# Mutating an antibody Fv against ribonuclease VapC

Target, the bacterial ribonuclease VapC: MGLMLNTNVFIHSERSKSQIDFSPWEEYGDVYISAVTVSELLVGVHYADNESRRARRSAFVESILSKVPVLDFNTEVARVHAGLFASLSRQGMMIGAHDLIISATALVHNCAVLTENKNEFERVPGLETILFIKT

Starting antibody Fv, with each chain numbered sequentially: VH: QVQLVQSGAEVKKPGASVKVSCKASGYTFTDRVIHWVRQAPGQGLEWMGETVIRSGVATYNEKFKGKATMTRDTSTSTAYMELSSLRSEDTAVYYCTIPYGYSAWLAYWGQGTLVTVSS VL: DIVMTQTPLSLSVTPGQPASISCRSSQSAHNLYKRGALEWYLQKPGQSPKLLIYKVSNRASGVPDRFSGSGSGTGFTLKISRVEAEDVGVYYCFQLRLLTATFGGGTKLEIK

In silico complex, binder last:
């Protein structure tokens, strides 16, 4: 089973400057990110308010892209996404648009989602959600 | 066949600069990061930094910030590492190296470039 | 900063005998993008380094099965079940992190 990292886990890593120990999740396979997470990280680069901050954020995002495989929103993911959208909408339990895309991507690729906030992801049936606890 | 061919040996005086090239072939140049590794005579391997080729963004080992500049030219499939203000302790073999997929980070190596700094 | 400590610094082995090289990381080798990103490299005299082991225990293409890697967390071991003359060189462990990477100090293997 793969492990999909949510945007906030990467942000925590940059801010803390200390190494994060992933030993608690060693039973999970390889690490992935959704293409939507790439978009979220790159928005932060474009919105930097000075050149120093932009350069730092750019280096961080580019390092991630060079080292972590990205899972695209393709037709297979879109089919799962549509089913989740309809089901959650009917139940009045809709989650954020990007989180739903991340959830559908994780389901297609048999990944658990590692996040600092489980609240919305736990609404997604069949999705294993893991709380990332800061040390 | 994946191949990294580096520029030839250089002899420089202290205070000069040197630019080492690494020409890549046998894969899509923009798909893989290029790492630079240093080895001083009789010493171990030392990671200097990396360039994400698609973006041109470089990340440096703190030890080499301000000393090394890593760039690339996608039109010639060539990466560059430039050392400024050379000192005798910069005498070393410099390697470029690239990963294979997301599992082997320094899978293919150039032949190395000896840079000698002497008065 | 991550420190990678290799022991022993040098090793003299009779051909056909086993050898074992240890690598200890000052922090866990589990990181944001990859579990067990610990790798082993061999630099034979006069050559560029070559990959032996990736992801702690996977042999690179063409590496004989007498080489094996193991470990987790901060402690890792490379074993050679029967040392041969072509195994002479310097062995390095390596860890890649998001914005940095570190080699161990190296272990020189010689034939008695």
């Amino acid at each position: 089973m793969g492990l999909m990292l949510n945007t906030n886990v990467f942000i925590h890593s940059e801010r803390s400057k200390s190494q994060i120990d992933f030993s608690p999740w060693e039973e999970y396979g390889d690490v992935y990110i959704s293409a939507v997470t790439v978009s979220e990280l790159l928005v932060g680069v474009h919105y930097a308010d000075n050149e120093s901050r932009r350069a730092r954020r750019s280096a961080f995002v580019e390092s991630i892209l060079s080292k972590v495989p990205v899972l695209d929103f393709n037709t297979e993911v879109a089919r799962v996404h549509a089913g989740l959208f309809a089901s959650l909408s009917r139940q009045g339990m809709m989650i954020g648009a990007h989180d739903l895309i991340i959830s559908a991507t994780a389901l297609v690729h048999n990944c658990a989602v590692l996040t600092e906030n489980k609240n919305e992801f736990e609404r997604v049936p069949g999705l294993e959600t893991i709380l990332f606890i800061k040390t | 066949q994946v191949q990294l061919v580096q520029s030839g040996a250089e002899v420089k005086k202290p205070g000069a600069s040197v630019k080492v090239s690494c020409k890549a072939s046998g894969y899509t140049f923009t798909d893989r990061v290029i790492h630079w590794v240093r080895q001083a005579p009789g010493q171990g391997l030392e990671w200097m930094g990396e360039t994400v080729i698609r973006s041109g963004v470089a990340t440096y080992n703190e030890k080499f910030k301000g000393k090394a500049t890593m760039t690339r030219d996608t039109s010639t499939s060539t990466a560059y590492m430039e050392l400024s203000s050379l000192r005798s302790e910069d005498t070393a073999v410099y390697y470029c190296t690239i990963p294979y997929g997301y599992s082997a980070w320094l899978a293919y190596w150039g032949q190395g470039t000896l840079v000698t700094v002497s008065s | 900063d991550i420190v990678m400590t290799q022991t022993p610094l040098s090793l003299s082995v009779t051909p056909g005998q086993p050898a074992s090289i240890s690598c200890r990381s000052s922090q866990s080798a589990h990181n944001l993008y990859k579990r067990g990103a610990l790798e082993w490299y061999l630099q034979k005299p006069g050559q560029s380094p070559k990959l032996l082991i990736y992801k702690v225990s996977n042999r690179a293409s063409g590496v004989p099965d007498r080489f094996s890697g193991s470990g987790s967390g901060t402690g890792f071991t490379l074993k050679i079940s029967r040392v041969e003359a072509e195994d002479v060189g310097v062995y390095y462990c390596f860890q890649l992190r998001l914005l940095t990477a570190t080699f161990g100090g190296g272990t020189k293997l010689e034939i008695k």

All structures here are computed, as is every verdict on whether a mutation strengthens, weakens or preserves binding.

## Step 1. H:Tyr102

The model suggests that tryptophan in place of H:Tyr102 leaves affinity about where it was. (H: and L: mark the binder's heavy and light chains; unprefixed residues are the target's.) This CDR-H3 tyrosine rests on Lys67, Val68 and Pro69, where a target helix runs into a loop. Tryptophan covers the same patch and adds Ser66, while L:Arg97 loses a hydrogen bond to Gln19. Either ring seems to serve, and tyrosine stays.

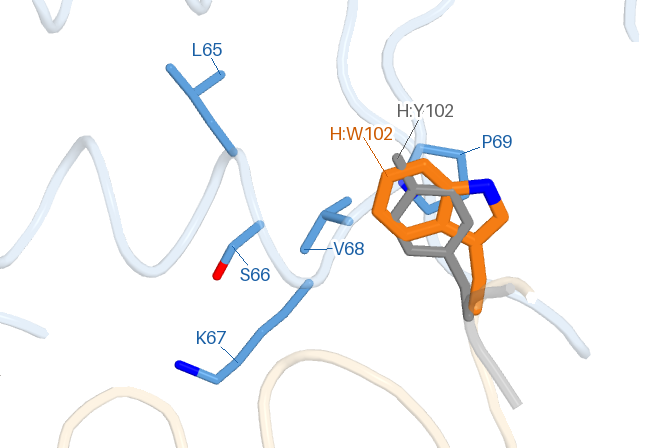
Tryptophan (orange) in place of H:Tyr102 (gray), with target residues Leu65 to Pro69 in blue. Throughout, dashed lines are the polar contacts of just the one model drawn; only those that persist from model to model count as bonds in the text.

## Step 2. H:Glu50

The mutant with valine in place of H:Glu50 looks like a large step backward in predicted binding. The glutamate, in CDR-H2, forms a salt bridge with Lys67, and with valine no reliable complex emerges. Several binder side chains surround that lysine, so removing its partner probably leaves a sheltered charge uncompensated. Glutamate stays.

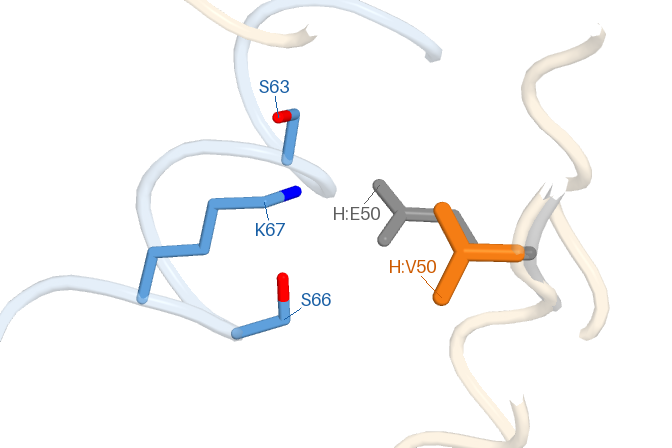
Valine in place of H:Glu50, overlaid on the earlier design's pose, with Ser63, Ser66 and Lys67.

## Step 3. L:Tyr33

The variant with phenylalanine in place of L:Tyr33 is predicted to bind more tightly than the best design so far. This CDR-L1 ring keeps its contact with Lys67 but leaves Val68. Nearby, L:His30 gains a backbone-to-backbone hydrogen bond with Phe22 and L:Lys34 bonds to the backbone of Gly29, while H:Val52 reaches Ser66. Shedding the hydroxyl may let CDR-L1 settle against the target loop. Phenylalanine is carried forward.

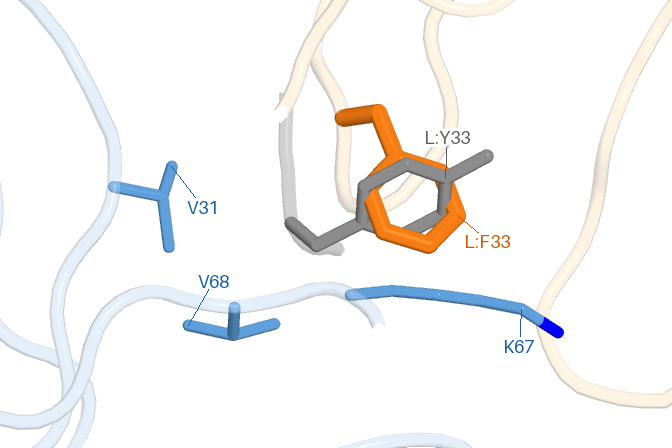
Phenylalanine in place of L:Tyr33, with Val31, Lys67 and Val68.

## Step 4. L:Phe33 and L:Leu98

Introduced together, arginine in place of L:Phe33 and serine in place of L:Leu98 are predicted to impair binding severely. The model cannot place this variant with confidence. Arginine would put a positive charge beside Lys67, and serine would remove the CDR-L3 side chain that nestles against Phe60, Ser63 and Ile64. Either could be responsible, and neither is kept.

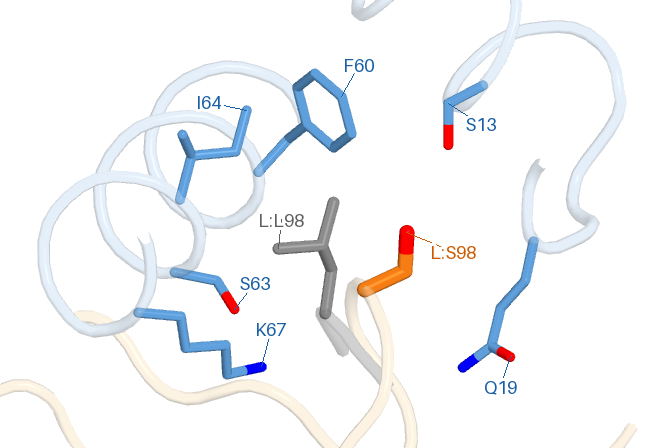
Serine in place of L:Leu98, with Gln19, Phe60, Ser63, Ile64 and Lys67.

## Step 5. H:Val52 and H:Tyr102

The model suggests that asparagine in place of H:Val52, with isoleucine in place of H:Tyr102, leaves affinity far lower. In CDR-H2, asparagine gains hydrogen bonds to Glu62 and its backbone but lacks valine's contact with Ser66. Isoleucine touches only Pro69, abandoning Lys67 and Val68, and L:Lys34 loses contacts with Glu26, Tyr28 and Gly29. New hydrogen bonds do not guarantee a gain, although the blame cannot be divided here. Both mutations are dropped.

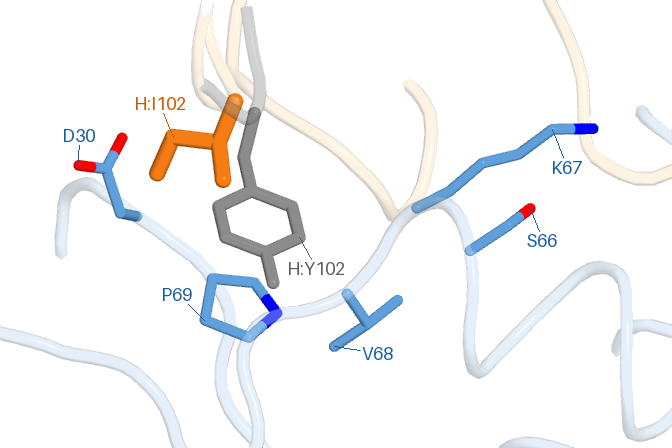
Isoleucine in place of H:Tyr102, with Asp30 and Ser66 to Pro69.

## Step 6. H:Glu50 and H:Tyr102

The mutant with leucine in place of H:Glu50 and glutamate in place of H:Tyr102 looks like a major setback in the model, which finds no dependable binding mode. The salt bridge to Lys67 is removed, along with the ring covering Lys67 to Pro69. Step 2 suggests that the first loss could suffice, and an acid at H:102 apparently cannot substitute. Neither mutation is kept.

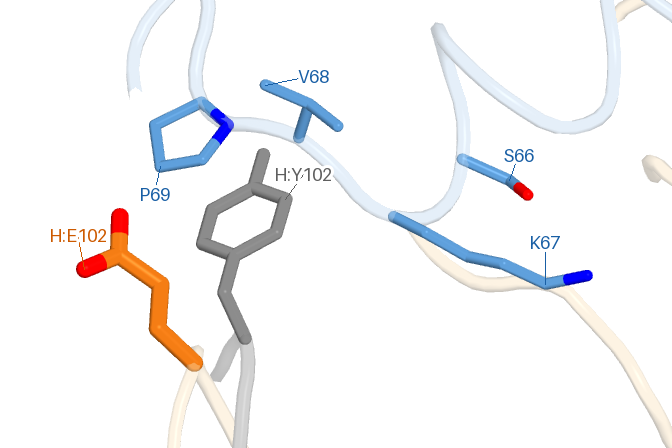
Glutamate in place of H:Tyr102, overlaid on the earlier design's pose, with Ser66 to Pro69.

## Step 7. L:Ser28

The variant with valine in place of L:Ser28 is expected to bind less tightly than the best design so far. Both residues only graze Asp21, so direct contact explains little. However, L:His30 loses its backbone bond with Phe22, and L:Lys34 its bond to the backbone of Tyr28. A beta-branched residue may alter the shape of CDR-L1. Serine stays.

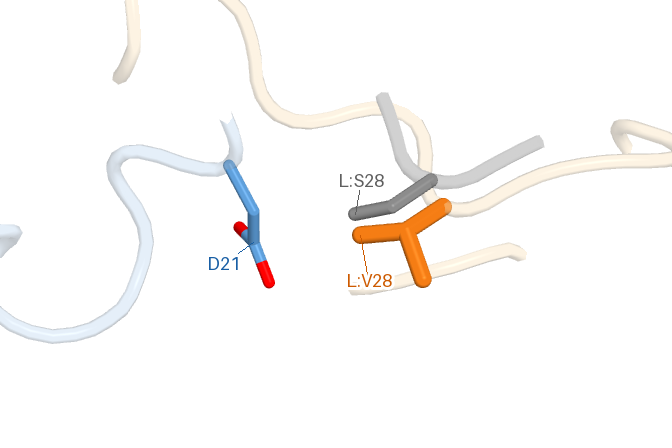
Valine in place of L:Ser28, with Asp21.

## Step 8. H:Tyr102

In this binder, arginine in place of H:Tyr102 is predicted to weaken binding greatly. Like tyrosine, it lies along Lys67, Val68 and Pro69, and it adds a hydrogen bond to the backbone of Leu65, though L:Lys34 loses its bond to Gly29. The contacts hardly explain so large a fall. A flexible cation beside Lys67 is plausibly a poor substitute for a neutral ring, and tyrosine remains.

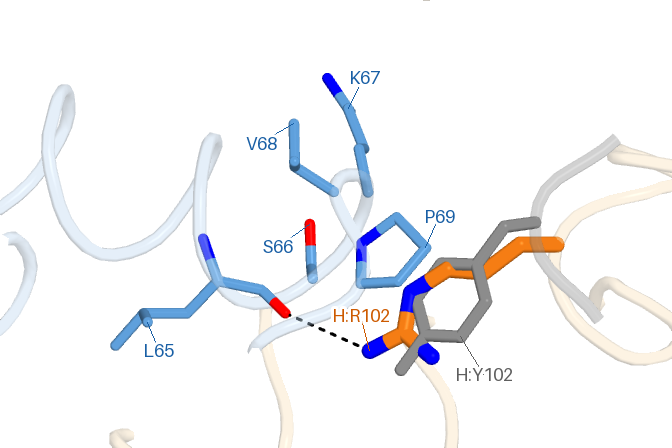
Arginine in place of H:Tyr102, with Leu65 to Pro69.

## Step 9. L:Leu98

The model suggests that phenylalanine in place of L:Leu98 lowers affinity. The backbone hydrogen bonds to Ser63 and Lys67 survive, as does packing on Ile64, but the ring meets Phe10 instead of Phe60 and Ser63. Elsewhere, L:Lys34 gains a bond to the backbone of Glu26, and H:Val52 leaves Ser66. The ring may be too bulky to sit well against the helix, so leucine is retained.

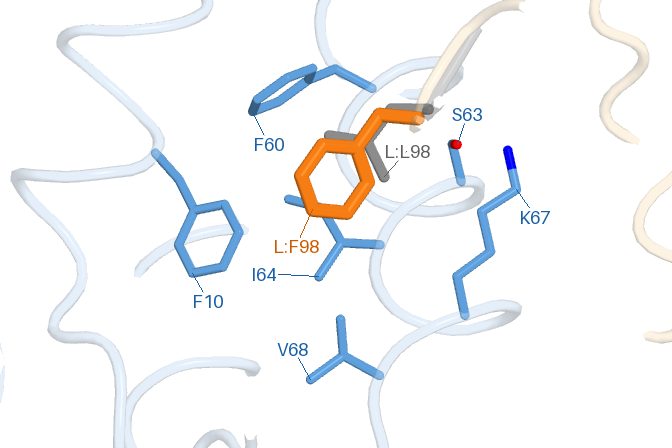
Phenylalanine in place of L:Leu98, with Phe10, Phe60, Ser63, Ile64, Lys67 and Val68.

## Step 10. L:Arg97

The mutant with serine in place of L:Arg97 looks like a wash for predicted binding. The CDR-L3 arginine lies against Gln19, which serine only brushes. Meanwhile, L:Gln27 and L:Ser28 form hydrogen bonds to Gln19, L:Ser28 also bonds to Asp21, and L:His30 loses its bond to Glu26. Neighboring polar groups seem able to compensate at this edge. With nothing gained, arginine stays.

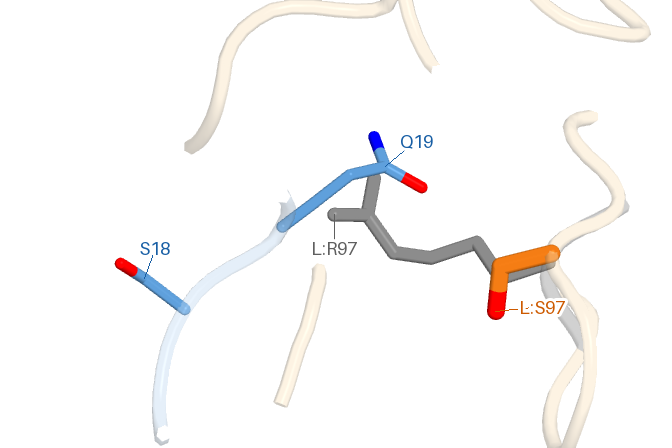
Serine in place of L:Arg97, with Ser18 and Gln19.

## Step 11. L:Gln27

The variant with asparagine in place of L:Gln27 is predicted to bind more weakly than the best design so far. This CDR-L1 glutamine just reaches Ser18 and Gln19, while the shorter amide makes no lasting contact. L:His30 also loses its backbone bond with Phe22 and its packing on Glu26, and H:Val52 leaves Ser66. As in step 7, a peripheral mutation seems to unsettle the loop. Glutamine is kept.

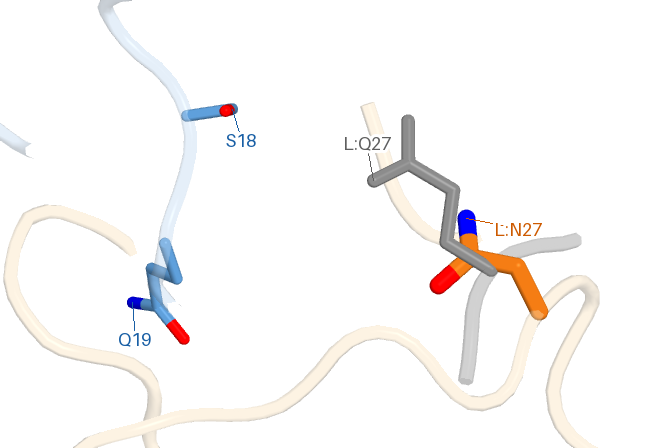
Asparagine in place of L:Gln27, with Ser18 and Gln19.

## Step 12. H:Val52 and L:Lys55

Introduced together, tyrosine in place of H:Val52 and arginine in place of L:Lys55 improve predicted binding. Tyrosine keeps valine's contacts with Glu62 and Ser66 and adds Ser63, covering more of the helix. In CDR-L2, arginine preserves the salt bridge to Asp30, while L:Lys34 stops packing on Glu26. Broader packing or a better ion pair could explain the gain, since neither mutation is tested alone. Both are carried forward.

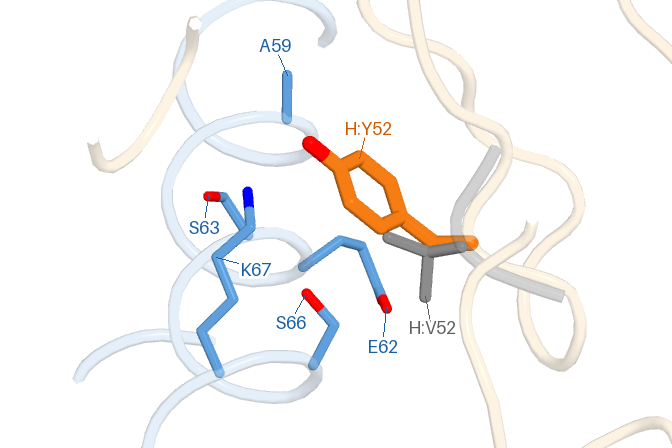
Tyrosine in place of H:Val52, with Ala59, Glu62, Ser63, Ser66 and Lys67.

## Step 13. L:His30

The model suggests that tyrosine in place of L:His30 leaves affinity essentially unchanged. Both residues bond backbone to backbone with Phe22, rest on Ser23 and hydrogen-bond to Glu26. Tyrosine adds packing on Glu26 to no evident benefit. Either polar ring appears adequate, and histidine stays.

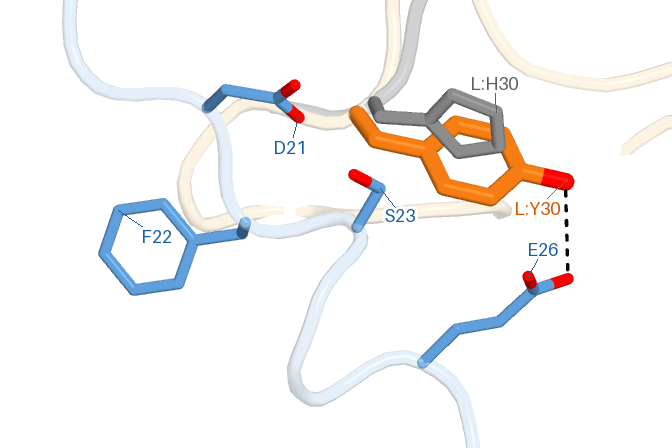
Tyrosine in place of L:His30, with Asp21, Phe22, Ser23 and Glu26.

## Step 14. H:Thr59 and L:Leu96

The mutant with tyrosine in place of H:Thr59 and phenylalanine in place of L:Leu96 looks much worse in the model. In CDR-H2, tyrosine packs against Ala59, which threonine only skims. In CDR-L3, phenylalanine loses leucine's contact with Lys67. H:Tyr102 gains Ser66 and L:Phe33 gains Val68, but the salt bridge to Asp30, the backbone bond with Phe22 and the packing of H:Ser55 on Glu62 all disappear. Added bulk at either position may disturb the fit, and both mutations are dropped.

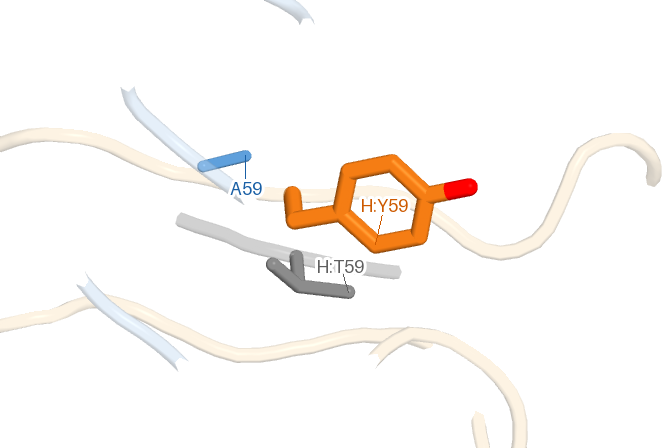
Tyrosine in place of H:Thr59, with Ala59.

## Step 15. H:Tyr52

The variant with lysine in place of H:Tyr52 is expected to bind far less tightly than the best design so far. Although Glu62 offers an opposite charge, lysine makes no persistent target contact, and the packing on Glu62, Ser63 and Ser66 is gone. The binder shifts, separating H:Val33 from Ser66, H:Val57 from Ala59 and L:His30 from Ser23. This site seems to reward packing over charge, so tyrosine stays.

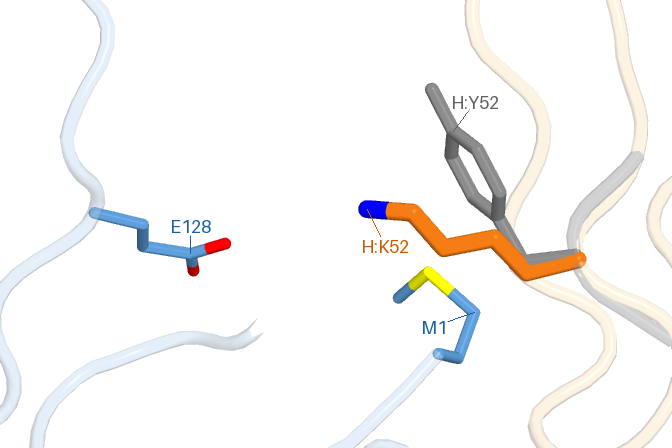
Lysine in place of H:Tyr52, with the old binder overlaid on the new pose and target residues Met1 and Glu128 drawn.

## Step 16. L:Leu98

In this binder, valine in place of L:Leu98 is predicted to strengthen binding. It keeps the packing on Phe60 and Ile64 and the backbone bonds to Ser63 and Lys67. It no longer packs on Ser63, and H:Tyr52 leaves Ser66, so added contacts do not explain the gain. Given step 9, a compact hydrophobic side chain may simply fit with less strain. Valine is carried forward.

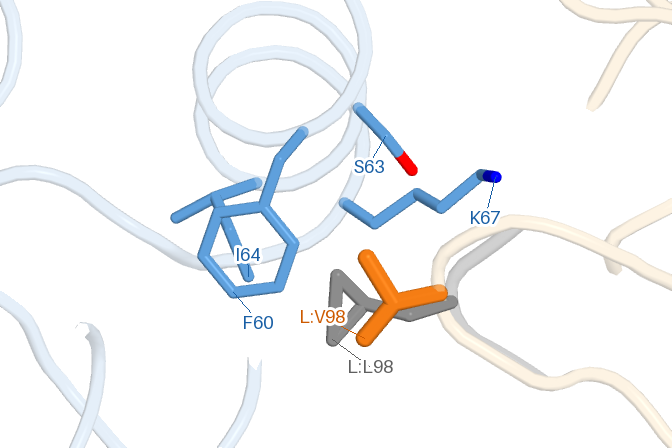
Valine in place of L:Leu98, with Phe60, Ser63, Ile64 and Lys67.

## Step 17. L:Phe33 and L:Val98

The model suggests that glutamine in place of L:Phe33, with leucine in place of L:Val98, leaves affinity far lower. Glutamine trades packing on Lys67 for a bond to its backbone. Leucine touches Ser63 and Ile64 but misses Phe60, and its backbone bonds to Gln19 instead of Ser63 and Lys67. L:Leu99 picks up a bond to Ser63, while L:Lys34 loses its bonds to Trp25 and Gly29. Restoring leucine undoes step 16, but leucine was workable alongside L:Phe33, so losing the ring probably contributes. Neither mutation is kept.

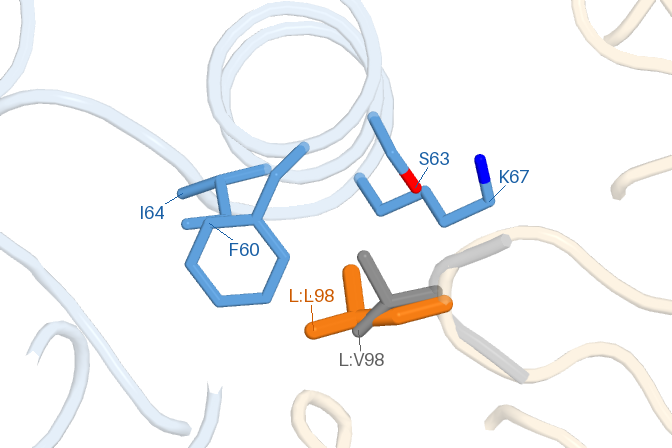
Leucine in place of L:Val98, with Phe60, Ser63, Ile64 and Lys67.

## The resulting design

The best design overall comes from step 16 and carries H:Tyr52, L:Phe33, L:Arg55 and L:Val98. Its interface is modelled with confidence, and its predicted binding is far better than that of the starting Fv.

Final sequence: VH: QVQLVQSGAEVKKPGASVKVSCKASGYTFTDRVIHWVRQAPGQGLEWMGETYIRSGVATYNEKFKGKATMTRDTSTSTAYMELSSLRSEDTAVYYCTIPYGYSAWLAYWGQGTLVTVSS VL: DIVMTQTPLSLSVTPGQPASISCRSSQSAHNLFKRGALEWYLQKPGQSPKLLIYRVSNRASGVPDRFSGSGSGTGFTLKISRVEAEDVGVYYCFQLRVLTATFGGGTKLEIK

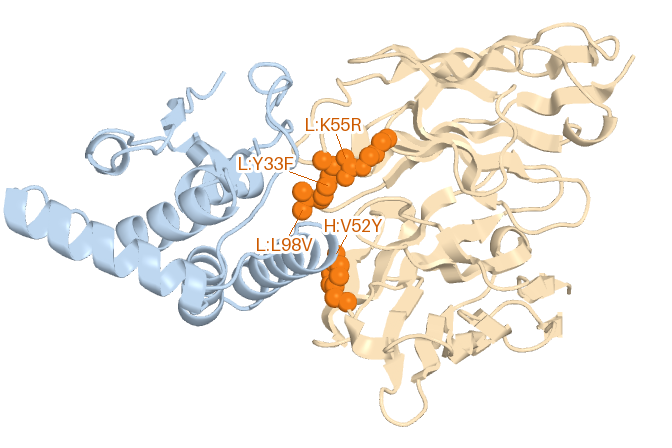
The final complex, with the target pale blue, the binder pale orange and the side chains that differ from the start as orange spheres.

## What this target wants from a binder

The predictions favor an interface centered on Lys67. H:Glu50 pairs with its charge, while H:Tyr102, H:Trp105, L:Phe33 and L:Leu96 pack around it. H:102 does best with tyrosine or tryptophan, and L:33 prefers phenylalanine to tyrosine.

Along the helix, the model favors a compact hydrophobic residue at L:98, with valine ahead of leucine and leucine ahead of phenylalanine. That side chain meets Phe60 and Ile64 while its backbone bonds to Ser63 and Lys67. An uncharged packing residue suits H:52, against Glu62 and Ser63. Tyrosine there and arginine at L:55, which pairs with Asp30, are supported only as a pair.

On the target loop from Gln19 to Asp30, the favored designs use CDR-L1 to bond to the backbone, through L:His30 and L:Lys34. L:30 also accepts tyrosine, and nearby L:97 accepts serine.

The predictions argue against removing the acid at H:50, placing arginine at H:102 or lysine at H:52, and adding bulk at L:98. They also discourage asparagine at L:27 and valine at L:28, positions that hardly touch the target but may help CDR-L1 hold its shape.